# Side-chain changes in a minibinder against a bacterial phosphatase-like domain

The target was a bacterial protein annotated as a beta-lactamase hydrolase-like protein phosphatase-like domain-containing protein; the sequence used may represent one domain of it. The site was a largely helical surface, with adjoining strand and loop residues, rich in acidic and polar side chains.

Target sequence: MENEIKKVNDEISVAAYDPNENSFKTFADKGFKSVINLQTDEEEQNVSQEKEKELAKKLNLEYKHIGISKDNLSEAIVNNFRQELESLPKPILVHCKSGKRSGAFVMMHIGCQKDMSGEEVIKQAEEMGFECDVPELEQFLKKYVNDH

Starting minibinder, 76 residues: SEFREELAEAADFLFRASYKLKRLRREGKLSEEEARRIRRELFEAMDRVYRGESSPERAIESFRKLLRRMKRRFGQ

In the starting model, binder helix 1 ran from target E62 and P89, past Q83, to D147 and H148. Helix 2 faced target E86, C112, Q113 and D115. Each trial altered the best design so far, called the incumbent, and was compared with it. All structures and effects described here were predicted by computation, and none was tested in the laboratory.

## Trial 1: Y50E

Y50E, in helix 2, was computed to be unfavorable. The tyrosine had rested against target E86 and hydrogen-bonded to both its side chain and its backbone. The variant could not be placed reliably, but a glutamate there would plausibly repel E86.

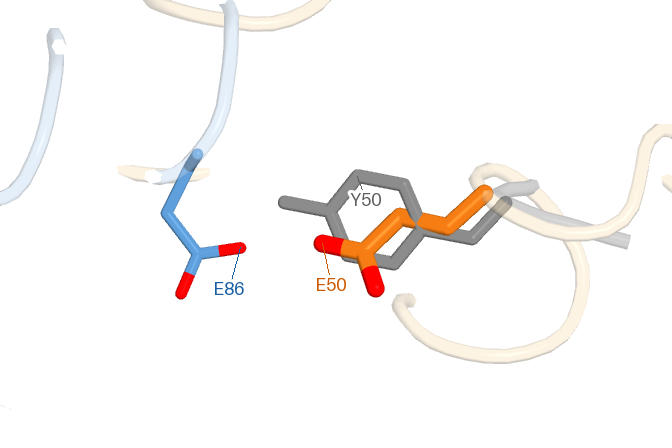
Y50E overlaid on the earlier pose near target E86, with the old side chain gray, the new one orange and target residues blue. Throughout, dashed lines are the polar contacts of just the one model drawn; the text follows the consensus of the predictions, so the two can differ.

## Trial 2: K22F

The helix 1 change K22F was expected to hurt. The lysine had formed a salt bridge with target D115, donated a hydrogen bond to the V145 backbone and lain against D147 and H148. No dependable complex emerged, though the likely cost was that phenylalanine could make neither polar contact.

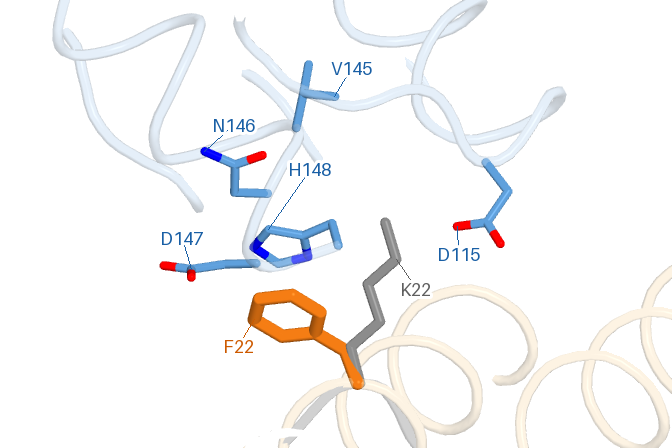
K22F overlaid on the earlier pose, with target D115, V145, D147 and H148.

## Trial 3: D12E and R39A

Together, D12E and R39A were computed to be unfavorable. Binder D12, in helix 1, had hydrogen-bonded to target Q83, while R39, in helix 2, had paired with target D115 and bonded to the C112 backbone. Alanine could replace neither arginine contact, and glutamate lengthened the acid facing Q83. The variant's position was uncertain, and either change may have been responsible.

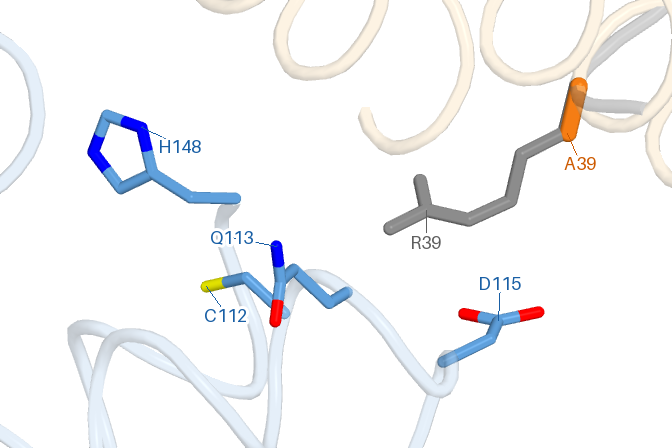
R39A overlaid on the earlier pose, with target C112, Q113, D115 and H148.

## Trial 4: A35F

A35F was expected to help greatly, and the variant became the incumbent. The helix 2 alanine had made no lasting contact, whereas phenylalanine reached target D115 and packed against it, probably extending the buried surface. Binder R39 also gained a hydrogen bond to the target Q113 backbone. Elsewhere, binder R4 and Y50 lost packing against target E62 and E86, respectively, and R4 came near the positive charge of target K64.

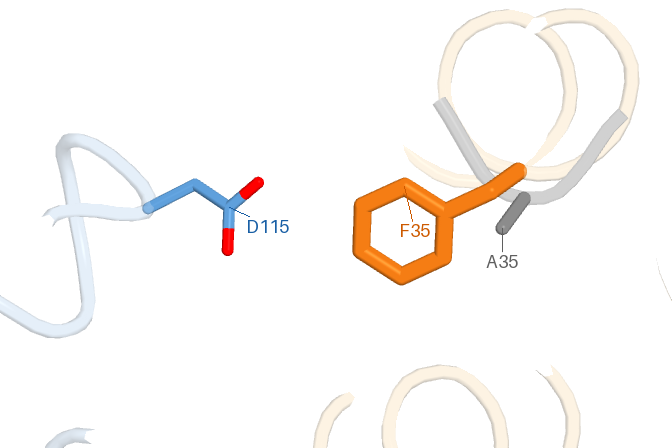
A35F beside target D115.

## Trial 5: F43Y

F43Y, also in helix 2, was computed to be favorable and was carried forward. In the incumbent, the phenylalanine only grazed target Q113; tyrosine settled against it. The hydroxyl may have offered extra reach and a better match to a polar neighbor, although no hydrogen bond was seen.

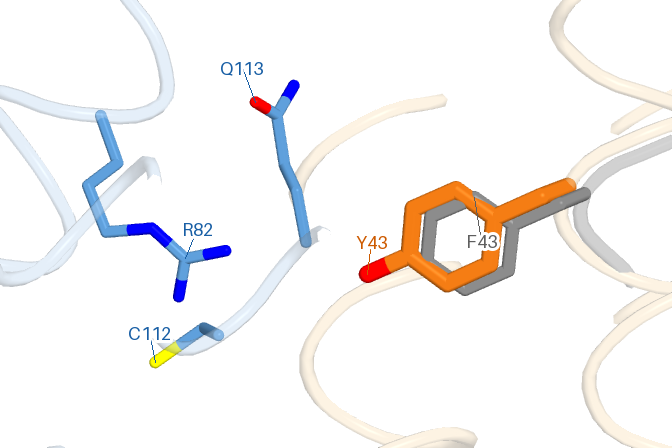
F43Y with target R82, C112 and Q113.

## Trial 6: F15Y and R39E

Combining F15Y with R39E was expected to hurt badly. Binder F15, in helix 1, had covered target R82, Q83 and E86. Binder R39 had bonded to the backbones of target C112 and Q113 and lain against D115. The variant had no trustworthy placement. Replacing a hydrogen-bond donor with an acid beside D115 was a plausible cause, but the new hydroxyl at position 15 could also have contributed.

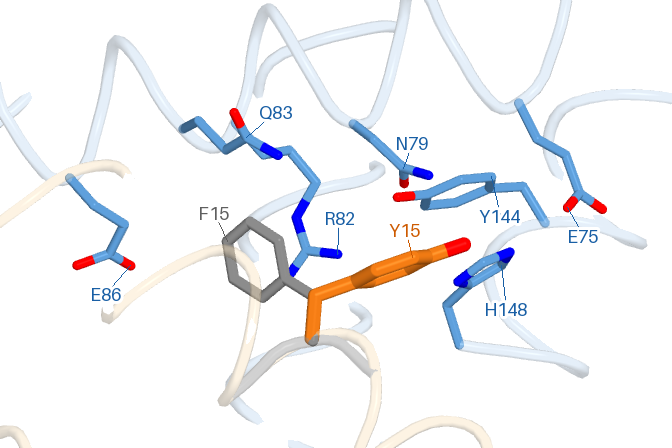
F15Y overlaid on the earlier pose, among target residues including R82, Q83 and E86.

## Trial 7: R4G and F35L

The pair R4G and F35L was computed to be strongly unfavorable. Near the start of helix 1, R4 had formed a salt bridge with target E62 and packed against E62 and P89; glycine merely brushed target S87. Leucine at binder position 35 did not hold the ring's contact with target D115. Both changes removed contacts, so their shares of the loss were unresolved.

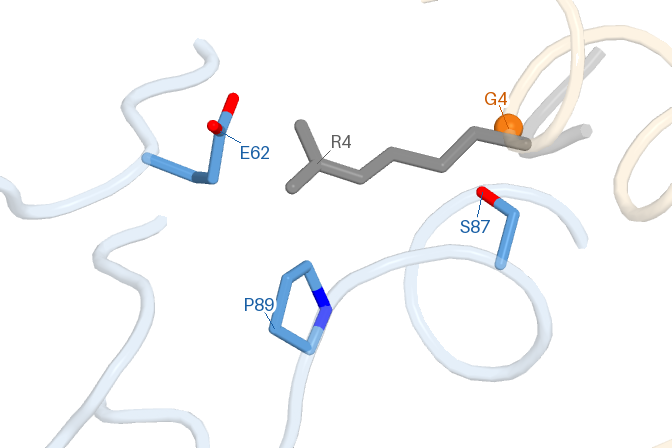
R4G with target E62, S87 and P89.

## Trial 8: R4H

On its own, R4H was expected to hurt severely. Histidine lost the salt bridge to target E62 and the packing against E62 and P89, leaving only a glancing contact with S87. This suggested that the position needed arginine's length and charge, which a shorter, mostly neutral side chain lacked.

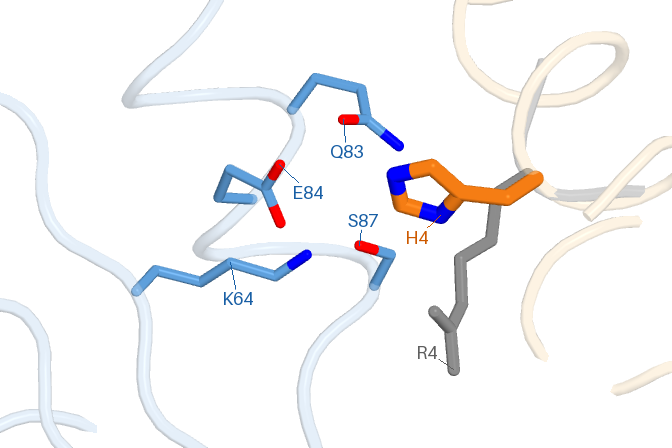
R4H with the old binder overlaid on the new pose, near target K64, Q83, E84 and S87.

## Trial 9: F35Y and Y50R

F35Y with Y50R was computed to be favorable, and both entered the incumbent. Binder Y35 kept the ring against target D115 and added a hydrogen bond to it. Binder R50 exchanged the tyrosine's hydrogen bonds to target E86 for a salt bridge. Each change gave a carboxylate a suitable partner, so neither could be credited alone. Around them, a salt bridge to target D115 passed from binder R25 to R39, and a hydrogen bond to target Q83 passed from binder D12 to the A8 backbone.

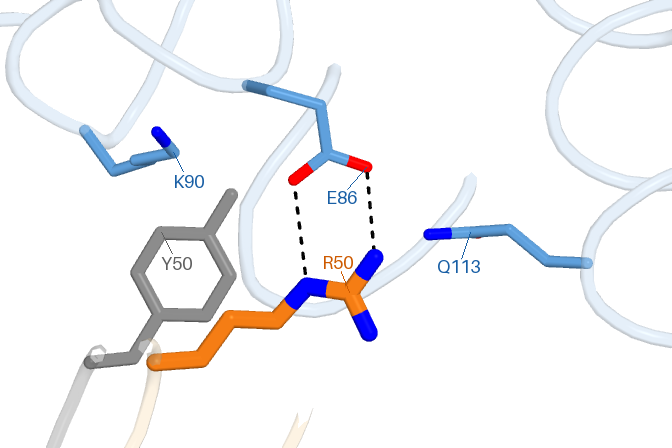
Y50R with target E86, K90 and Q113.

## Trial 10: R4L and F15Q

R4L and F15Q together were expected to do substantial harm. Binder R4 had paired with target E62 and lain along S87 and P89, while F15 had covered target R82 and Q83. The model settled on no reliable arrangement. Leucine lacked the charge and glutamine the broad nonpolar face, and either loss could have mattered.

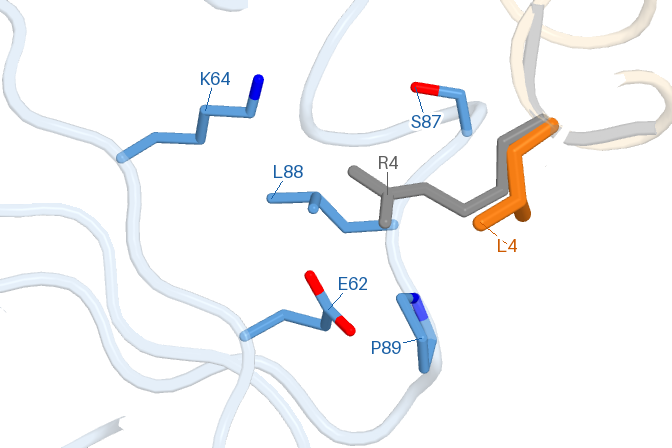
R4L overlaid on the earlier pose, with target E62, K64, S87 and P89.

## Trial 11: R26M and Y43Q

For R26M with Y43Q, the computed effect was highly unfavorable. Binder R26, in helix 1, had formed a salt bridge with target D147, and Y43 had leaned on target Q113. The changes removed a complementary charge and an aromatic surface, but the variant's contacts were too uncertain to show which mattered more.

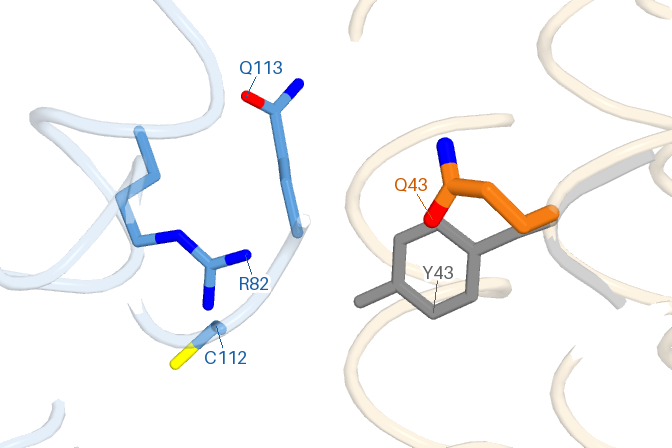
Y43Q overlaid on the earlier pose, with target R82, C112 and Q113.

## Trial 12: K22R and M46L

K22R plus M46L was expected to hurt greatly. Binder R22 kept the salt bridge to target D115 and the bond to V145, added backbone hydrogen bonds to M116 and N146, and lost packing against D147. In helix 2, L46 packed against target E86, which methionine had scarcely reached. Binder A8 and A11 lost contacts with target Q83, while binder D12 regained one. These mixed shifts did not explain so large a penalty.

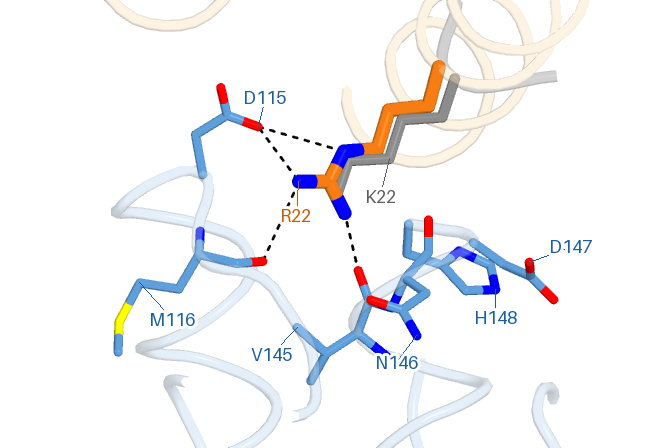
K22R with target D115, M116 and V145 through H148.

## Trial 13: A11E

The single change A11E was computed to be very unfavorable. This helix 1 alanine had fitted against target Q83 and E86. The variant could not be positioned with confidence; a larger, negative side chain would probably crowd that close approach and repel E86.

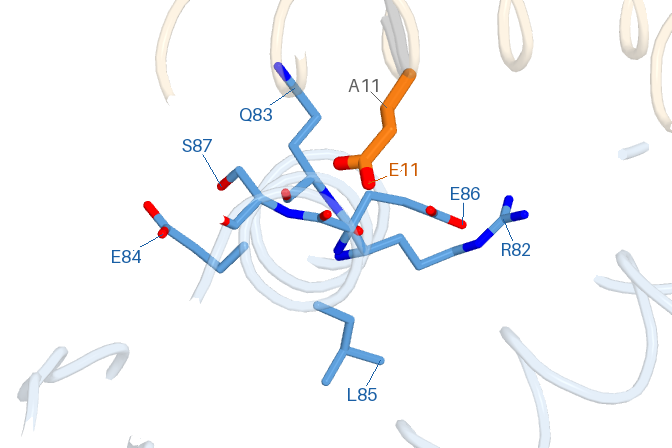
A11E overlaid on the earlier pose, with target R82 through S87.

## Trial 14: F15V

F15V was expected to hurt. Phenylalanine had lain across target R82 and Q83, whereas valine made only faint contact with N79, R82, Y144 and H148. Nonpolar character alone seemed insufficient, as the short, branched side chain could not cover the same surface.

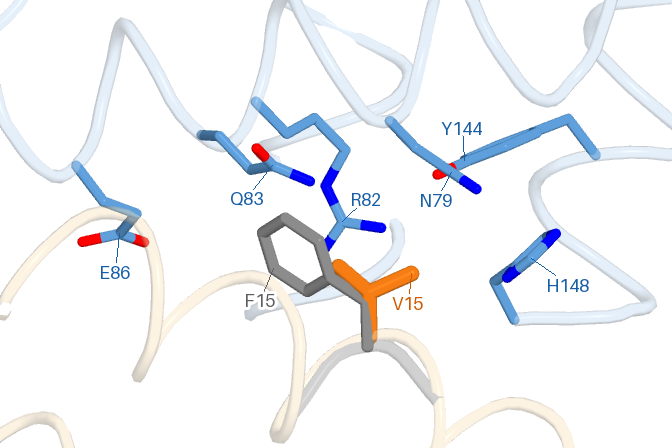
F15V with target N79, R82, Q83, E86, Y144 and H148.

## Trial 15: L7H and K22N

Introducing L7H and K22N into helix 1 was computed to be strongly unfavorable. Binder H7 retained leucine's contact with target S87 and added packing and a backbone hydrogen bond at E86. Binder N22 bonded to the target N146 backbone and still touched D147, but lost D115, V145 and H148. Binder Y35 also lost its hydrogen bond to target D115. Poorer pairing of that acid was a reasonable explanation, though the two changes were not separated.

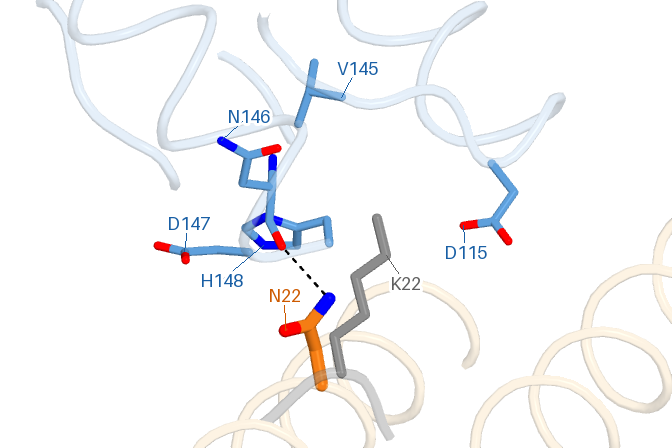
K22N with target D115 and V145 through H148.

## Trial 16: Y19R and R50Y

Y19R combined with R50Y was expected to hurt severely. In helix 1, position 19 gave up packing against target D147 and H148 for a salt bridge with E75. The restored binder Y50 rested on target E86 and S87 without arginine's salt bridge. Binder R4 also switched from target E62 to E84 and left S87 and P89, suggesting a rearrangement at that end of the interface.

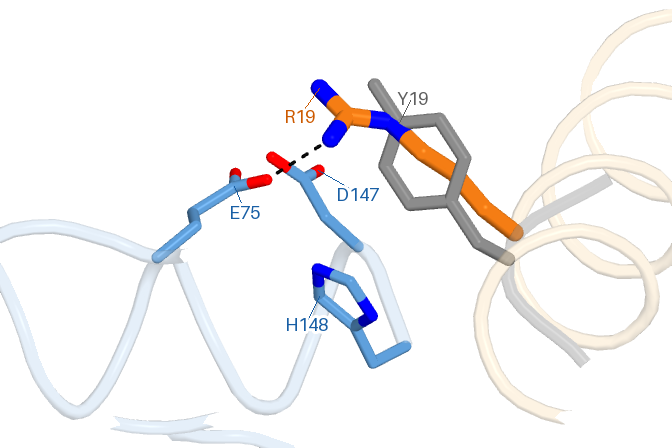
Y19R in the double variant, with target E75, D147 and H148.

## Trial 17: Y19R

Alone, Y19R was computed to be roughly neutral, and the incumbent was retained. Arginine kept contact with target H148 and traded packing against D147 for a salt bridge with E75, apparently an even exchange. This pointed to R50Y as the source of the preceding loss, at least when binder R19 was present.

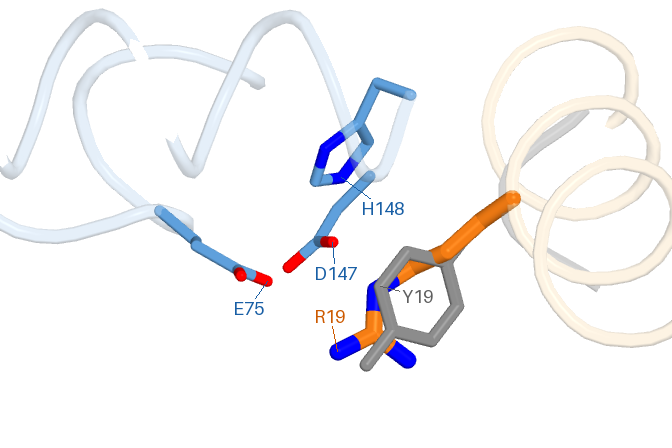
Y19R as a single change, with target E75, D147 and H148.

## Trial 18: R39K

The computed effect of R39K was unfavorable. Lysine preserved the salt bridge to target D115 and the hydrogen bond to the C112 backbone, but no longer packed against D115. Binder S18 also lost its bond to the target H148 backbone. Arginine's broad, flat guanidinium group thus appeared to supply something beyond charge.

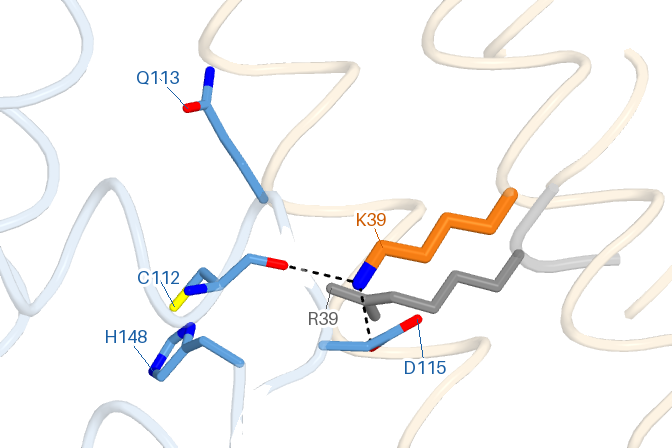
R39K with target C112, Q113, D115 and H148.

## The final design

The best design came from trial 9 and differed from the start by A35Y, F43Y and Y50R, all in helix 2. It was computed to be far more favorable than the start, with a confidently predicted interface.

Final sequence: SEFREELAEAADFLFRASYKLKRLRREGKLSEEEYRRIRRELYEAMDRVRRGESSPERAIESFRKLLRRMKRRFGQ

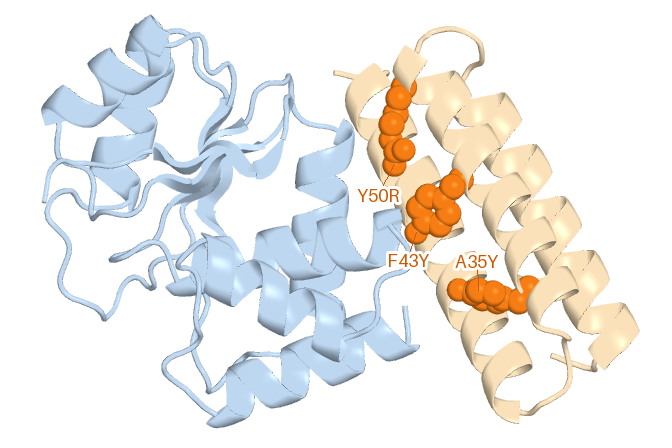
The whole final complex, with the target pale blue, the binder pale orange and the side chains from A35Y, F43Y and Y50R as orange spheres.

## What the target wanted from a binder

The predictions favored long, positive side chains opposite the target's acids: binder R4 at target E62, K22 and R39 at D115, and R50 at E86. Binder R26 paired with target D147, but its contribution was never isolated. They also favored aromatic rings, with binder F15 over target R82 and Q83, Y43 against Q113, and phenylalanine or tyrosine at position 35 against D115. Adding a ring at 35 gave the largest computed gain. Binder position 11 suited a small alanine, while position 19 accepted tyrosine or arginine.

The predictions argued against acids at binder positions 11 and 50, both near target E86, against removing the positive charge at 4 or 22, and against shrinking F15. Preserving charge or adding hydrogen bonds was no guarantee, as R39K and the K22R and M46L pair showed. The favored side chains matched the site in reach and shape as well as in charge.